The starting design is an 83-residue helical minibinder directed against a GIY-YIG domain-containing protein from Pseudomonadota. All structures and binding effects described here are computed predictions rather than measurements.

Target sequence: MWWLYVLECRRGVLYTGIAKDVDARFEAHVKGKGAIFTRLNRPVRILGKATLATKGEALRAEHAFKQLARADKLQWCARGLEAFLARTFSQTLDRLLGGPG

Starting design: DEIKEKLYYALISNDEKANKEVIKILKDKGFDEEAKKVKKIFKKFKKLDDSGDDSDENEKKMLKLLKELAIILFPVIKELENQ

In silico complex, binder last:
Amino acid sequence: MWWLYVLECRRGVLYTGIAKDVDARFEAHVKGKGAIFTRLNRPVRILGKATLATKGEALRAEHAFKQLARADKLQWCARGLEAFLARTFSQTLDRLLGGPG
Amino acid sequence: DEIKEKLYYALISNDEKANKEVIKILKDKGFDEEAKKVKKIFKKFKKLDDSGDDSDENEKKMLKLLKELAIILFPVIKELENQ
């Protein structure tokens, strides 16, 4: 099981990532052992998280979330990332069921 | 609608709480055969996830279960859309 997670960092900057253990990953970011981005913009809290069944789905969700404007990212975190994940369902079904070539 | 959102989230997340809700929705809506099949798939997925195996081979097994789940749930979602 994989998690999509979103961090609020210093100066209000947002970081999106995936992990198998969000708490351990968050602690690594806080200690400066995570991505270069979070070493320069120390995280202050986990703003949202939700699960995905496979790594492949988690990577796709991460990519899709990173494409959002900041205001949309904040709205999805406030509503719940579960709702964000649900909105991509038809694209997911096309992949899983082998849509027409 | 809320029911479709719950079905969609359970499909892609394998979240234990979401999975239990889906079983209840399927039974309440008269999809008892689908509920039985889906419950077996959730058990298989949990077993693979509990193994801690991150190999590409295990990921392919998980993807196969996810496809089986989609095959069962897609007709259900379509029928509910027509109601």

The binder meets the target mainly through helices 1 and 4. On helix 1, Y8, Y9, L11 and I12 lie against a helical surface that includes target L85, A86, F89 and L93, while E5 forms a salt bridge with target R79. Binder Y9 and I12, with S13 and N14 in the following loop, also engage the target strand and loop at T51 and A53. On helix 4, E59 hydrogen-bonds to the backbone of target K55 and G56, and L66, K67, A70 and F74 cover a patch formed by target L93, L96 and L97. Binder F45, D49 and D54 add contacts with target A53, M1 and K20, respectively.

Each design is compared with the template, meaning the best design so far, which is initially the starting sequence.

## Design 1: I77L

With I77L in place, the binder is predicted to roughly match the template. I77, on helix 4, has no stable contact with the target, and leucine only grazes target L93. Binder I12 also picks up a contact with target L52. Exchanging similar hydrophobic side chains at the margin of the interface appears to matter little, and the template is kept.

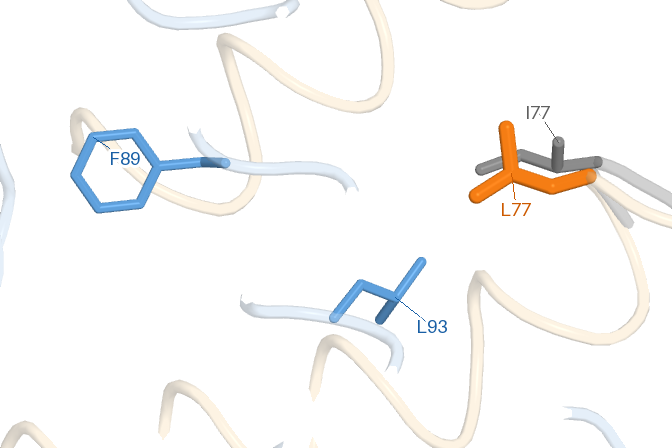
The I77L substitution near target F89 and L93, with the old side chain in gray, the new one in orange and target residues in blue. In every panel, a dashed line is a polar contact in that particular model; the description keeps to bonds found in a majority of the models.

## Design 2: F74L

Following F74L, predicted binding is essentially unaltered. Phenylalanine at this helix 4 position rests against target L93 and L97, and leucine reaches the same residues. An aliphatic side chain seems able to stand in for the ring here, but it offers no clear advantage in this background, so the template retains F74.

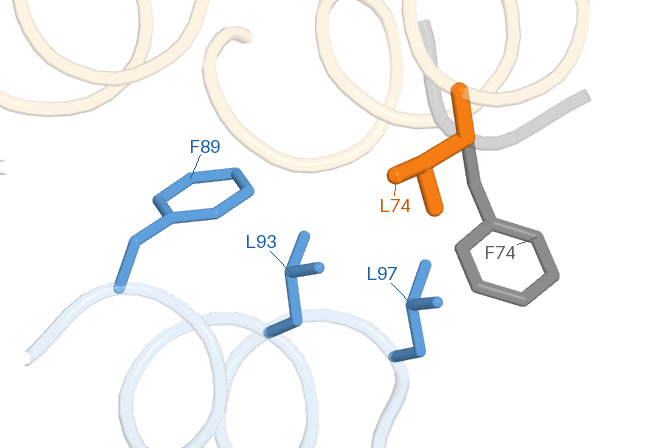
The F74L substitution beside target F89, L93 and L97.

## Design 3: S13V

For S13V, the computed consequence is that binding worsens. S13 lies in the loop after helix 1, against target T51, and the valine variant cannot be placed reliably on the target. Valine removes the hydroxyl and branches close to the backbone, either of which may disturb the loop's approach to the target strand. Serine is retained.

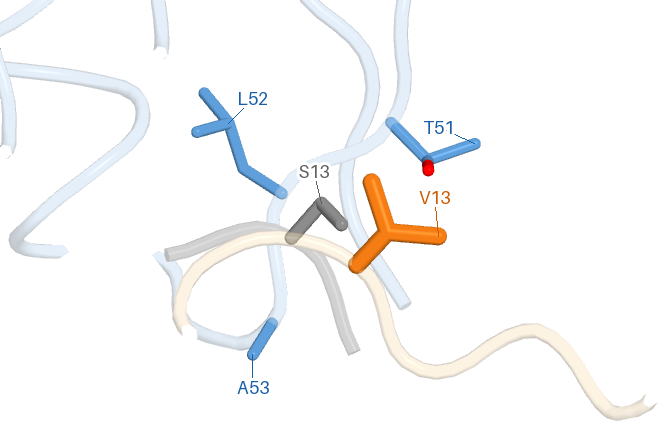
The S13V substitution next to target T51, L52 and A53.

## Design 4: L66I

If the binder takes on L66I, its engagement with the target is expected to be enhanced. On helix 4, L66 contacts target L96, whereas isoleucine only brushes target A53 and L93. Elsewhere, binder Y8 gains a hydrogen bond to target D94, and binder E5 and I12 gain packing against target A83 and L52, respectively. Binder D54 and K67 lose their packing against target K20 and L96, and E59 loses its hydrogen bond to the backbone of target K55.

Because isoleucine itself touches so little, the benefit may come from a small shift in seating that favors helix 1. This design becomes the template.

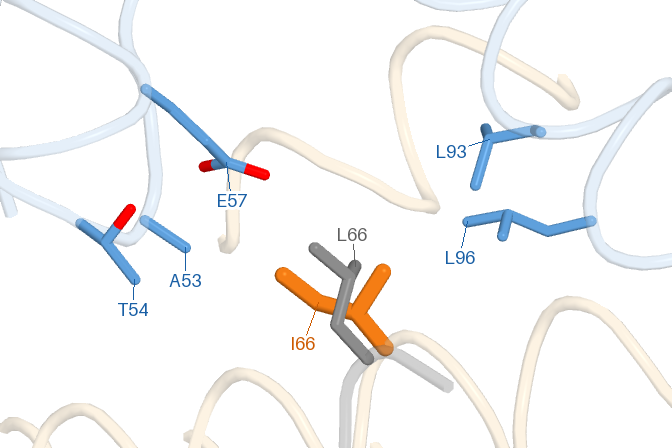
The L66I substitution among target A53, T54, E57, L93 and L96.

## Design 5: S13F

With S13F in place, the binder is predicted to fall far short of the template. S13 now makes a backbone hydrogen bond to target T51, but no dependable bound arrangement emerges with phenylalanine. The ring may be too bulky for a loop that runs so close to the target strand. The substitution is dropped.

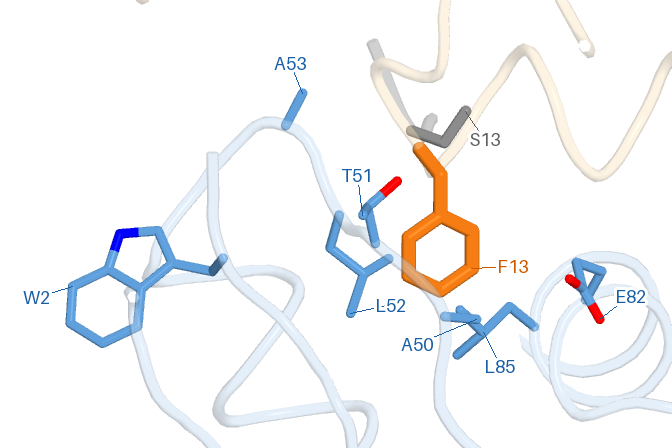
The S13F variant laid onto the earlier design's pose, near target W2, T51, L52 and L85.

## Design 6: D49L

Following D49L, modelled binding is reduced. D49, on helix 3, lies against target M1 and hydrogen-bonds to its backbone. The position of the leucine variant on the target is uncertain. A leucine side chain cannot form that bond, which suggests that polar character is useful at the target's amino terminus. D49 stays.

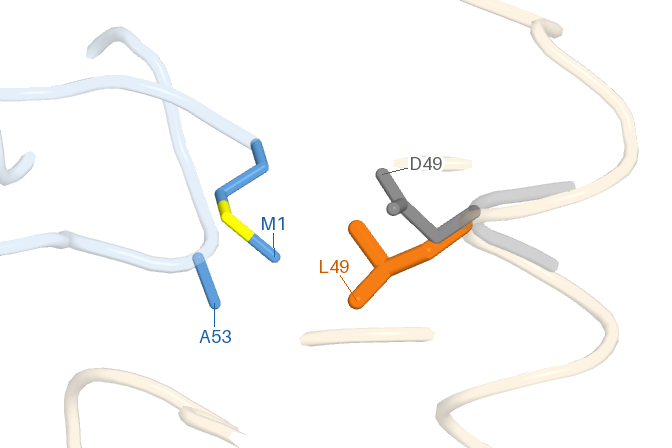
The D49L substitution with target M1 and A53.

## Design 7: Y9W

The predicted consequence of Y9W is that binding worsens greatly. Y9, on helix 1, nestles against target A50, E82 and L85 and forms hydrogen bonds with T51, including its backbone. Tryptophan yields no well-defined complex. Although still aromatic, it is larger and lacks the phenolic hydroxyl, so it probably cannot reproduce this combination of fit and hydrogen bonding. Tyrosine is kept.

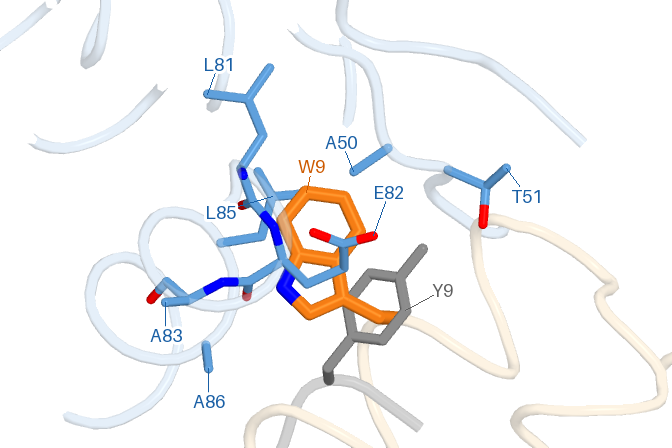
The Y9W variant superimposed on the earlier design's pose, with target A50, T51, E82 and L85.

## Design 8: N14T

If the binder takes on N14T, its engagement is expected to be severely impaired. N14 rests on target A53 from the loop after helix 1, and the threonine variant has no reliable placement. That modest contact does not explain so large an effect. Asparagine may support a loop conformation that β-branched threonine adopts less readily. The template is unchanged.

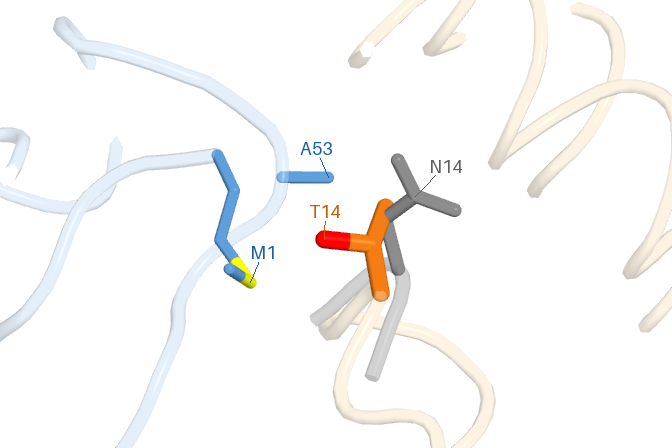
The N14T substitution near target M1 and A53.

## Design 9: I12M

With I12M in place, the binder is predicted to underperform the template. At the end of helix 1, I12 sits among target L52, L85, F89 and L93, while its backbone hydrogen-bonds to that of target A53. How the methionine variant would sit is unresolved. Hydrophobicity alone appears insufficient here, and compact, branched isoleucine probably fits better than a longer, flexible chain. I12 is retained.

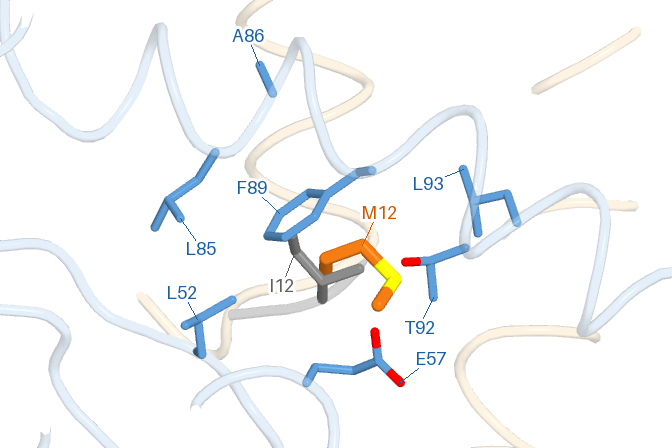
The I12M substitution among target L52, L85, F89 and L93.

## Design 10: L11M

Following L11M, predicted binding is greatly enhanced. Both leucine and methionine contact target L93 from helix 1. The contact changes occur on helix 4, where binder E59 recovers its hydrogen bond to the backbone of target K55 and binder L63 comes to rest on target T54. Flexible methionine may let the two helices settle more favorably on the target, although the contacts do not fully account for the size of the gain. This design, carrying L66I and L11M, becomes the template.

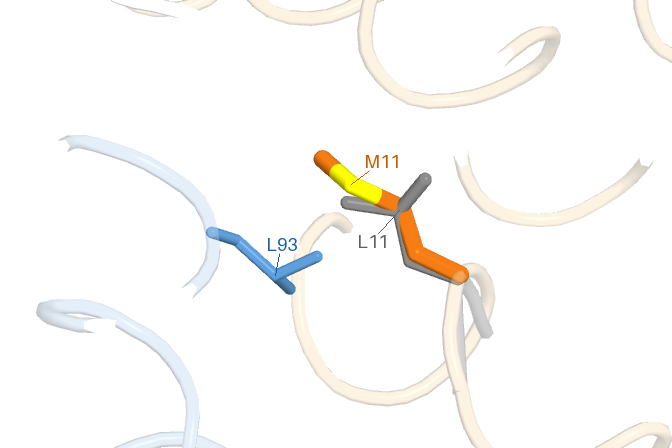
The L11M substitution beside target L93.

## Design 11: L63R

In the case of L63R, computed binding worsens sharply. L63, on helix 4, lies against target T54, whereas the arginine variant gives no trustworthy bound structure. A long, charged side chain may be hard to accommodate where leucine provides compact nonpolar packing. Leucine is kept.

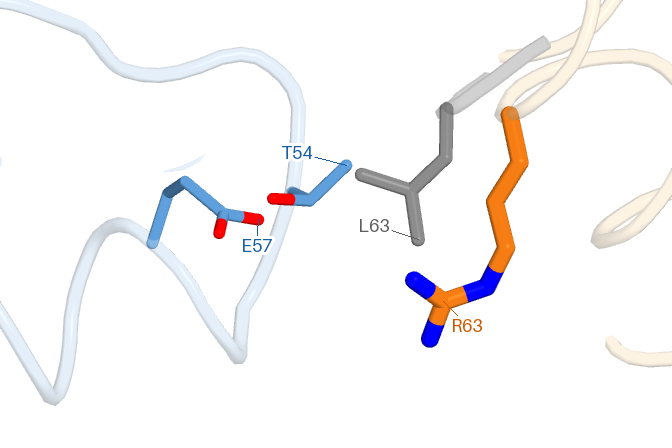
The L63R variant laid onto the earlier design's pose, near target T54 and E57.

## Design 12: E59D

If the binder takes on E59D, its engagement is expected to be impaired. From helix 4, E59 packs against target T54 and K55 and hydrogen-bonds to the backbone of K55 and G56. Aspartate preserves those bonds and the T54 contact but gives up packing against K55, while binder D54 regains packing against target K20. Since the charge is the same, glutamate's additional methylene probably helps through reach and surface contact. E59 remains.

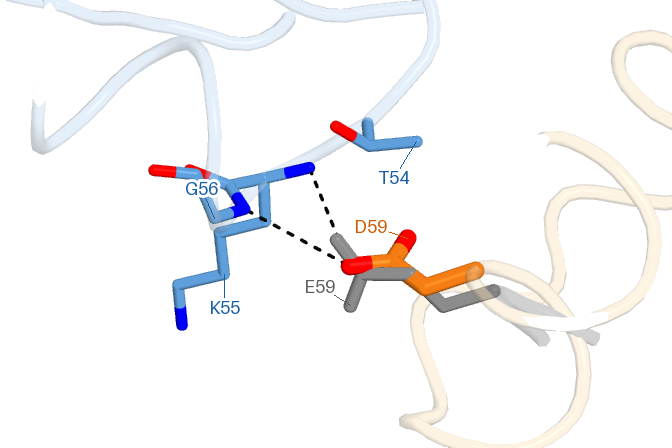
The E59D substitution alongside target T54, K55 and G56.

## Design 13: K67M

With K67M in place, the binder is predicted to perform far below the template. In the current template, K67 on helix 4 again touches target L96, but the methionine variant cannot be positioned with confidence. This contact does not explain the result, since methionine should suit a leucine neighbor. Lysine's charge or its preference for solvent may matter, and it is retained.

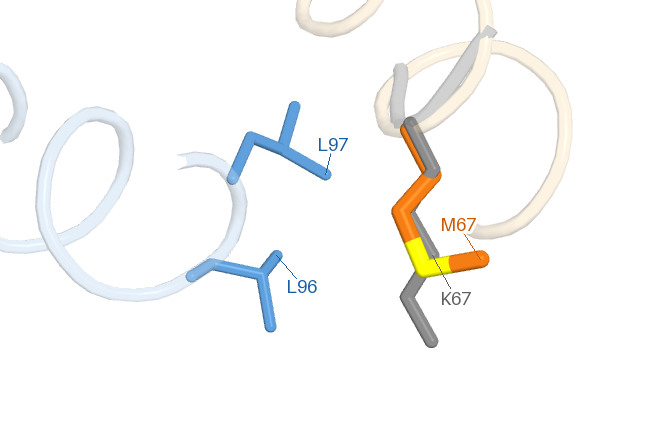
The K67M variant overlaid on the earlier design's pose, with target L96 and L97.

## Design 14: S13Q

Following S13Q, modelled binding is strongly reduced. Glutamine lies against target T51, but the backbone hydrogen bond seen with serine is gone. Binder Y9 loses a hydrogen bond to T51 and its packing against target A50, and binder N14 leaves target A53. A contact between binder A70 and target L93 and a salt bridge between binder K78 and target D94 appear, without compensating. The longer side chain seems to displace the loop and its neighbors from the target strand, even though it is polar. S13 stays.

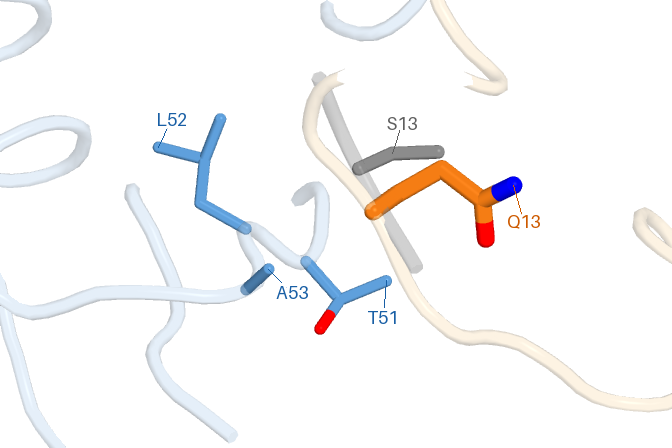
The S13Q substitution next to target T51, L52 and A53.

## Design 15: S13W

For S13W, the prediction is that binding worsens greatly. The serine template has a backbone hydrogen bond to target T51, whereas tryptophan leaves the binding geometry undetermined. As with valine, phenylalanine and glutamine, the likely difficulty is that this loop position has little room for anything larger than serine. The substitution is not carried forward.

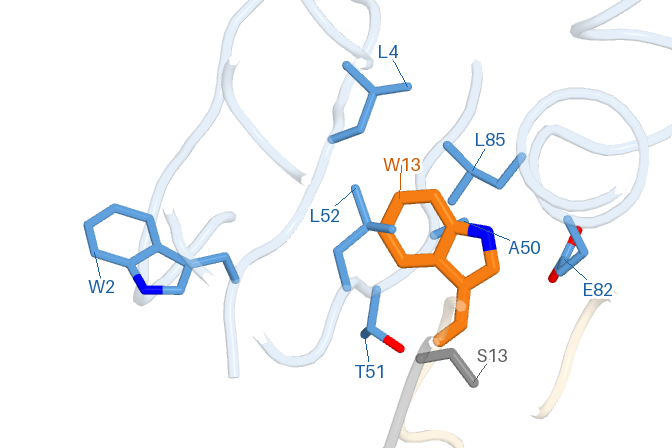
The S13W variant laid onto the earlier design's pose, near target W2, L4, T51 and L85.

## Design 16: Y8A

If the binder takes on Y8A, its engagement is expected to be heavily impaired. Y8 extends from helix 1 across target A86, S90 and L93 and hydrogen-bonds to D94. Alanine reaches only A86. The loss probably reflects removal of the broad ring surface and the hydroxyl, although this substitution cannot separate their contributions. Y8 is kept.

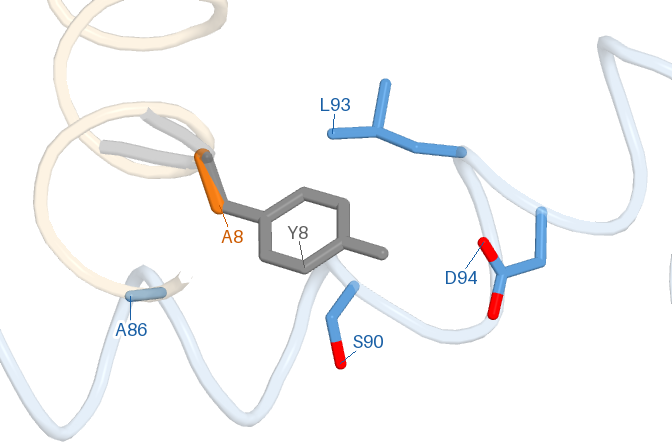
The Y8A substitution facing target A86, S90, L93 and D94.

## Design 17: S13V with L11M and L66I

With S13V in place on the current template, the binder is predicted to underperform by a wide margin. Replacing the serine, with its backbone hydrogen bond to target T51, again leaves no convincing bound arrangement. Valine is thus unfavorable in both backgrounds, consistent with a local limit on side-chain size. The template is unchanged.

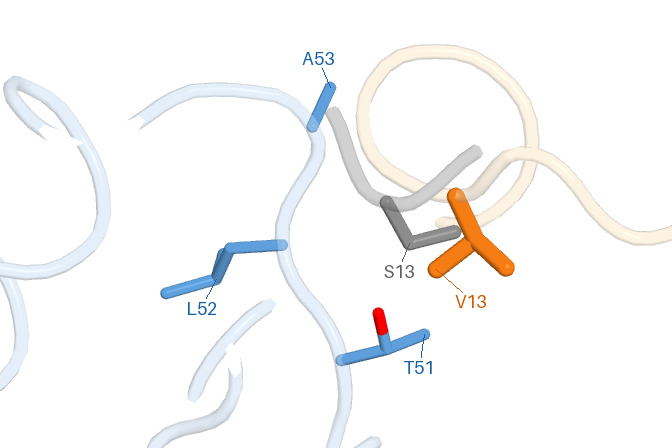
The S13V substitution with target T51, L52 and A53.

## Design 18: F74L with L11M and L66I

Following F74L on the current template, predicted binding is enhanced. Here F74 contacts target G98, rather than L93 and L97 as it does in the starting design, and leucine instead settles against target D94 and L97. Binder A70 loses its contact with L97, and binder E59 loses its hydrogen bond to the backbone of target K55.

The same substitution is about neutral in design 2, so its value depends on the background. With L66I and L11M present, helix 4 may sit in a way that better suits the smaller side chain, although neither substitution can be singled out as the cause. F74L is carried forward.

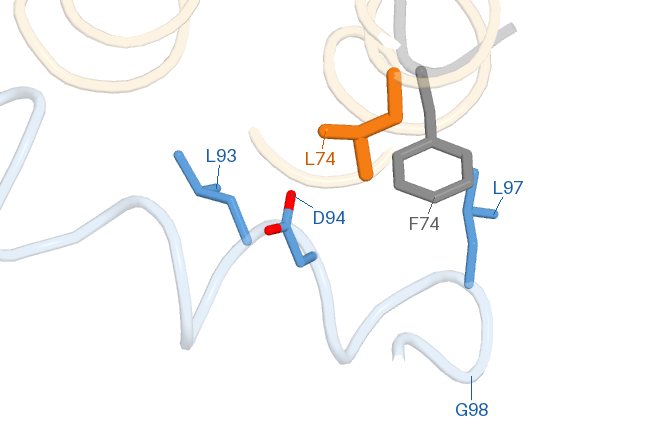
The F74L substitution beside target L93, D94, L97 and G98.

## Overall design and interface preferences

The best design of the series combines L11M, L66I and F74L. It is predicted to bind far better than the starting design, and its interface is modelled with confidence.

Final sequence: DEIKEKLYYAMISNDEKANKEVIKILKDKGFDEEAKKVKKIFKKFKKLDDSGDDSDENEKKMLKLIKELAIILLPVIKELENQ

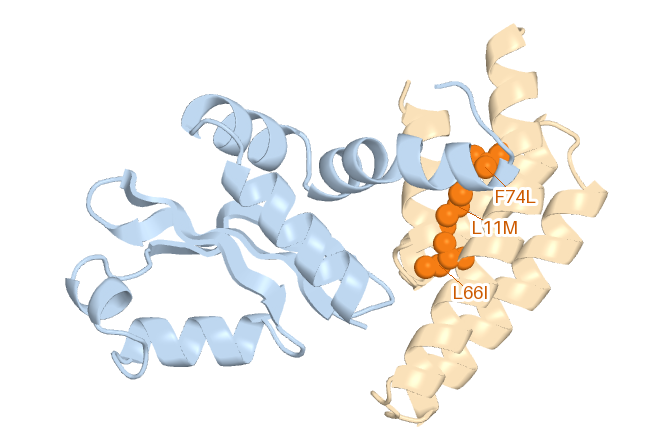
The whole final complex, with the target in pale blue, the binder in pale orange and side chains that differ from the start as orange spheres.

The predictions favor a binder anchored by helix 1 and its following loop. Tyrosines at binder positions 8 and 9 combine packing on the target's helical surface with hydrogen bonds to target D94 and T51, respectively. Branched isoleucine at position 12 suits the hydrophobic site formed by target L52, L85, F89 and L93, whereas flexible methionine is preferred at position 11, against L93. The loop does best with a small serine at 13 and asparagine at 14.

Elsewhere on the binder, the predictions favor aspartate at 49 and glutamate at 59 for hydrogen bonding to the target backbone, leucine at 63 against target T54, isoleucine at 66 and lysine at 67. In this setting, leucine at 74 joins binder I71 and P75 around target L97, while isoleucine and leucine fare about equally at 77.

The changes to avoid, according to the predictions, are added bulk at binder position 13, threonine at 14, truncation of Y8, tryptophan at 9, methionine at 12, shortening of E59, arginine at 63, and the hydrophobic replacements tried at D49 and K67. Every predicted gain in this series comes from exchanging one hydrophobic side chain for another of different shape while the polar anchoring residues stay in place.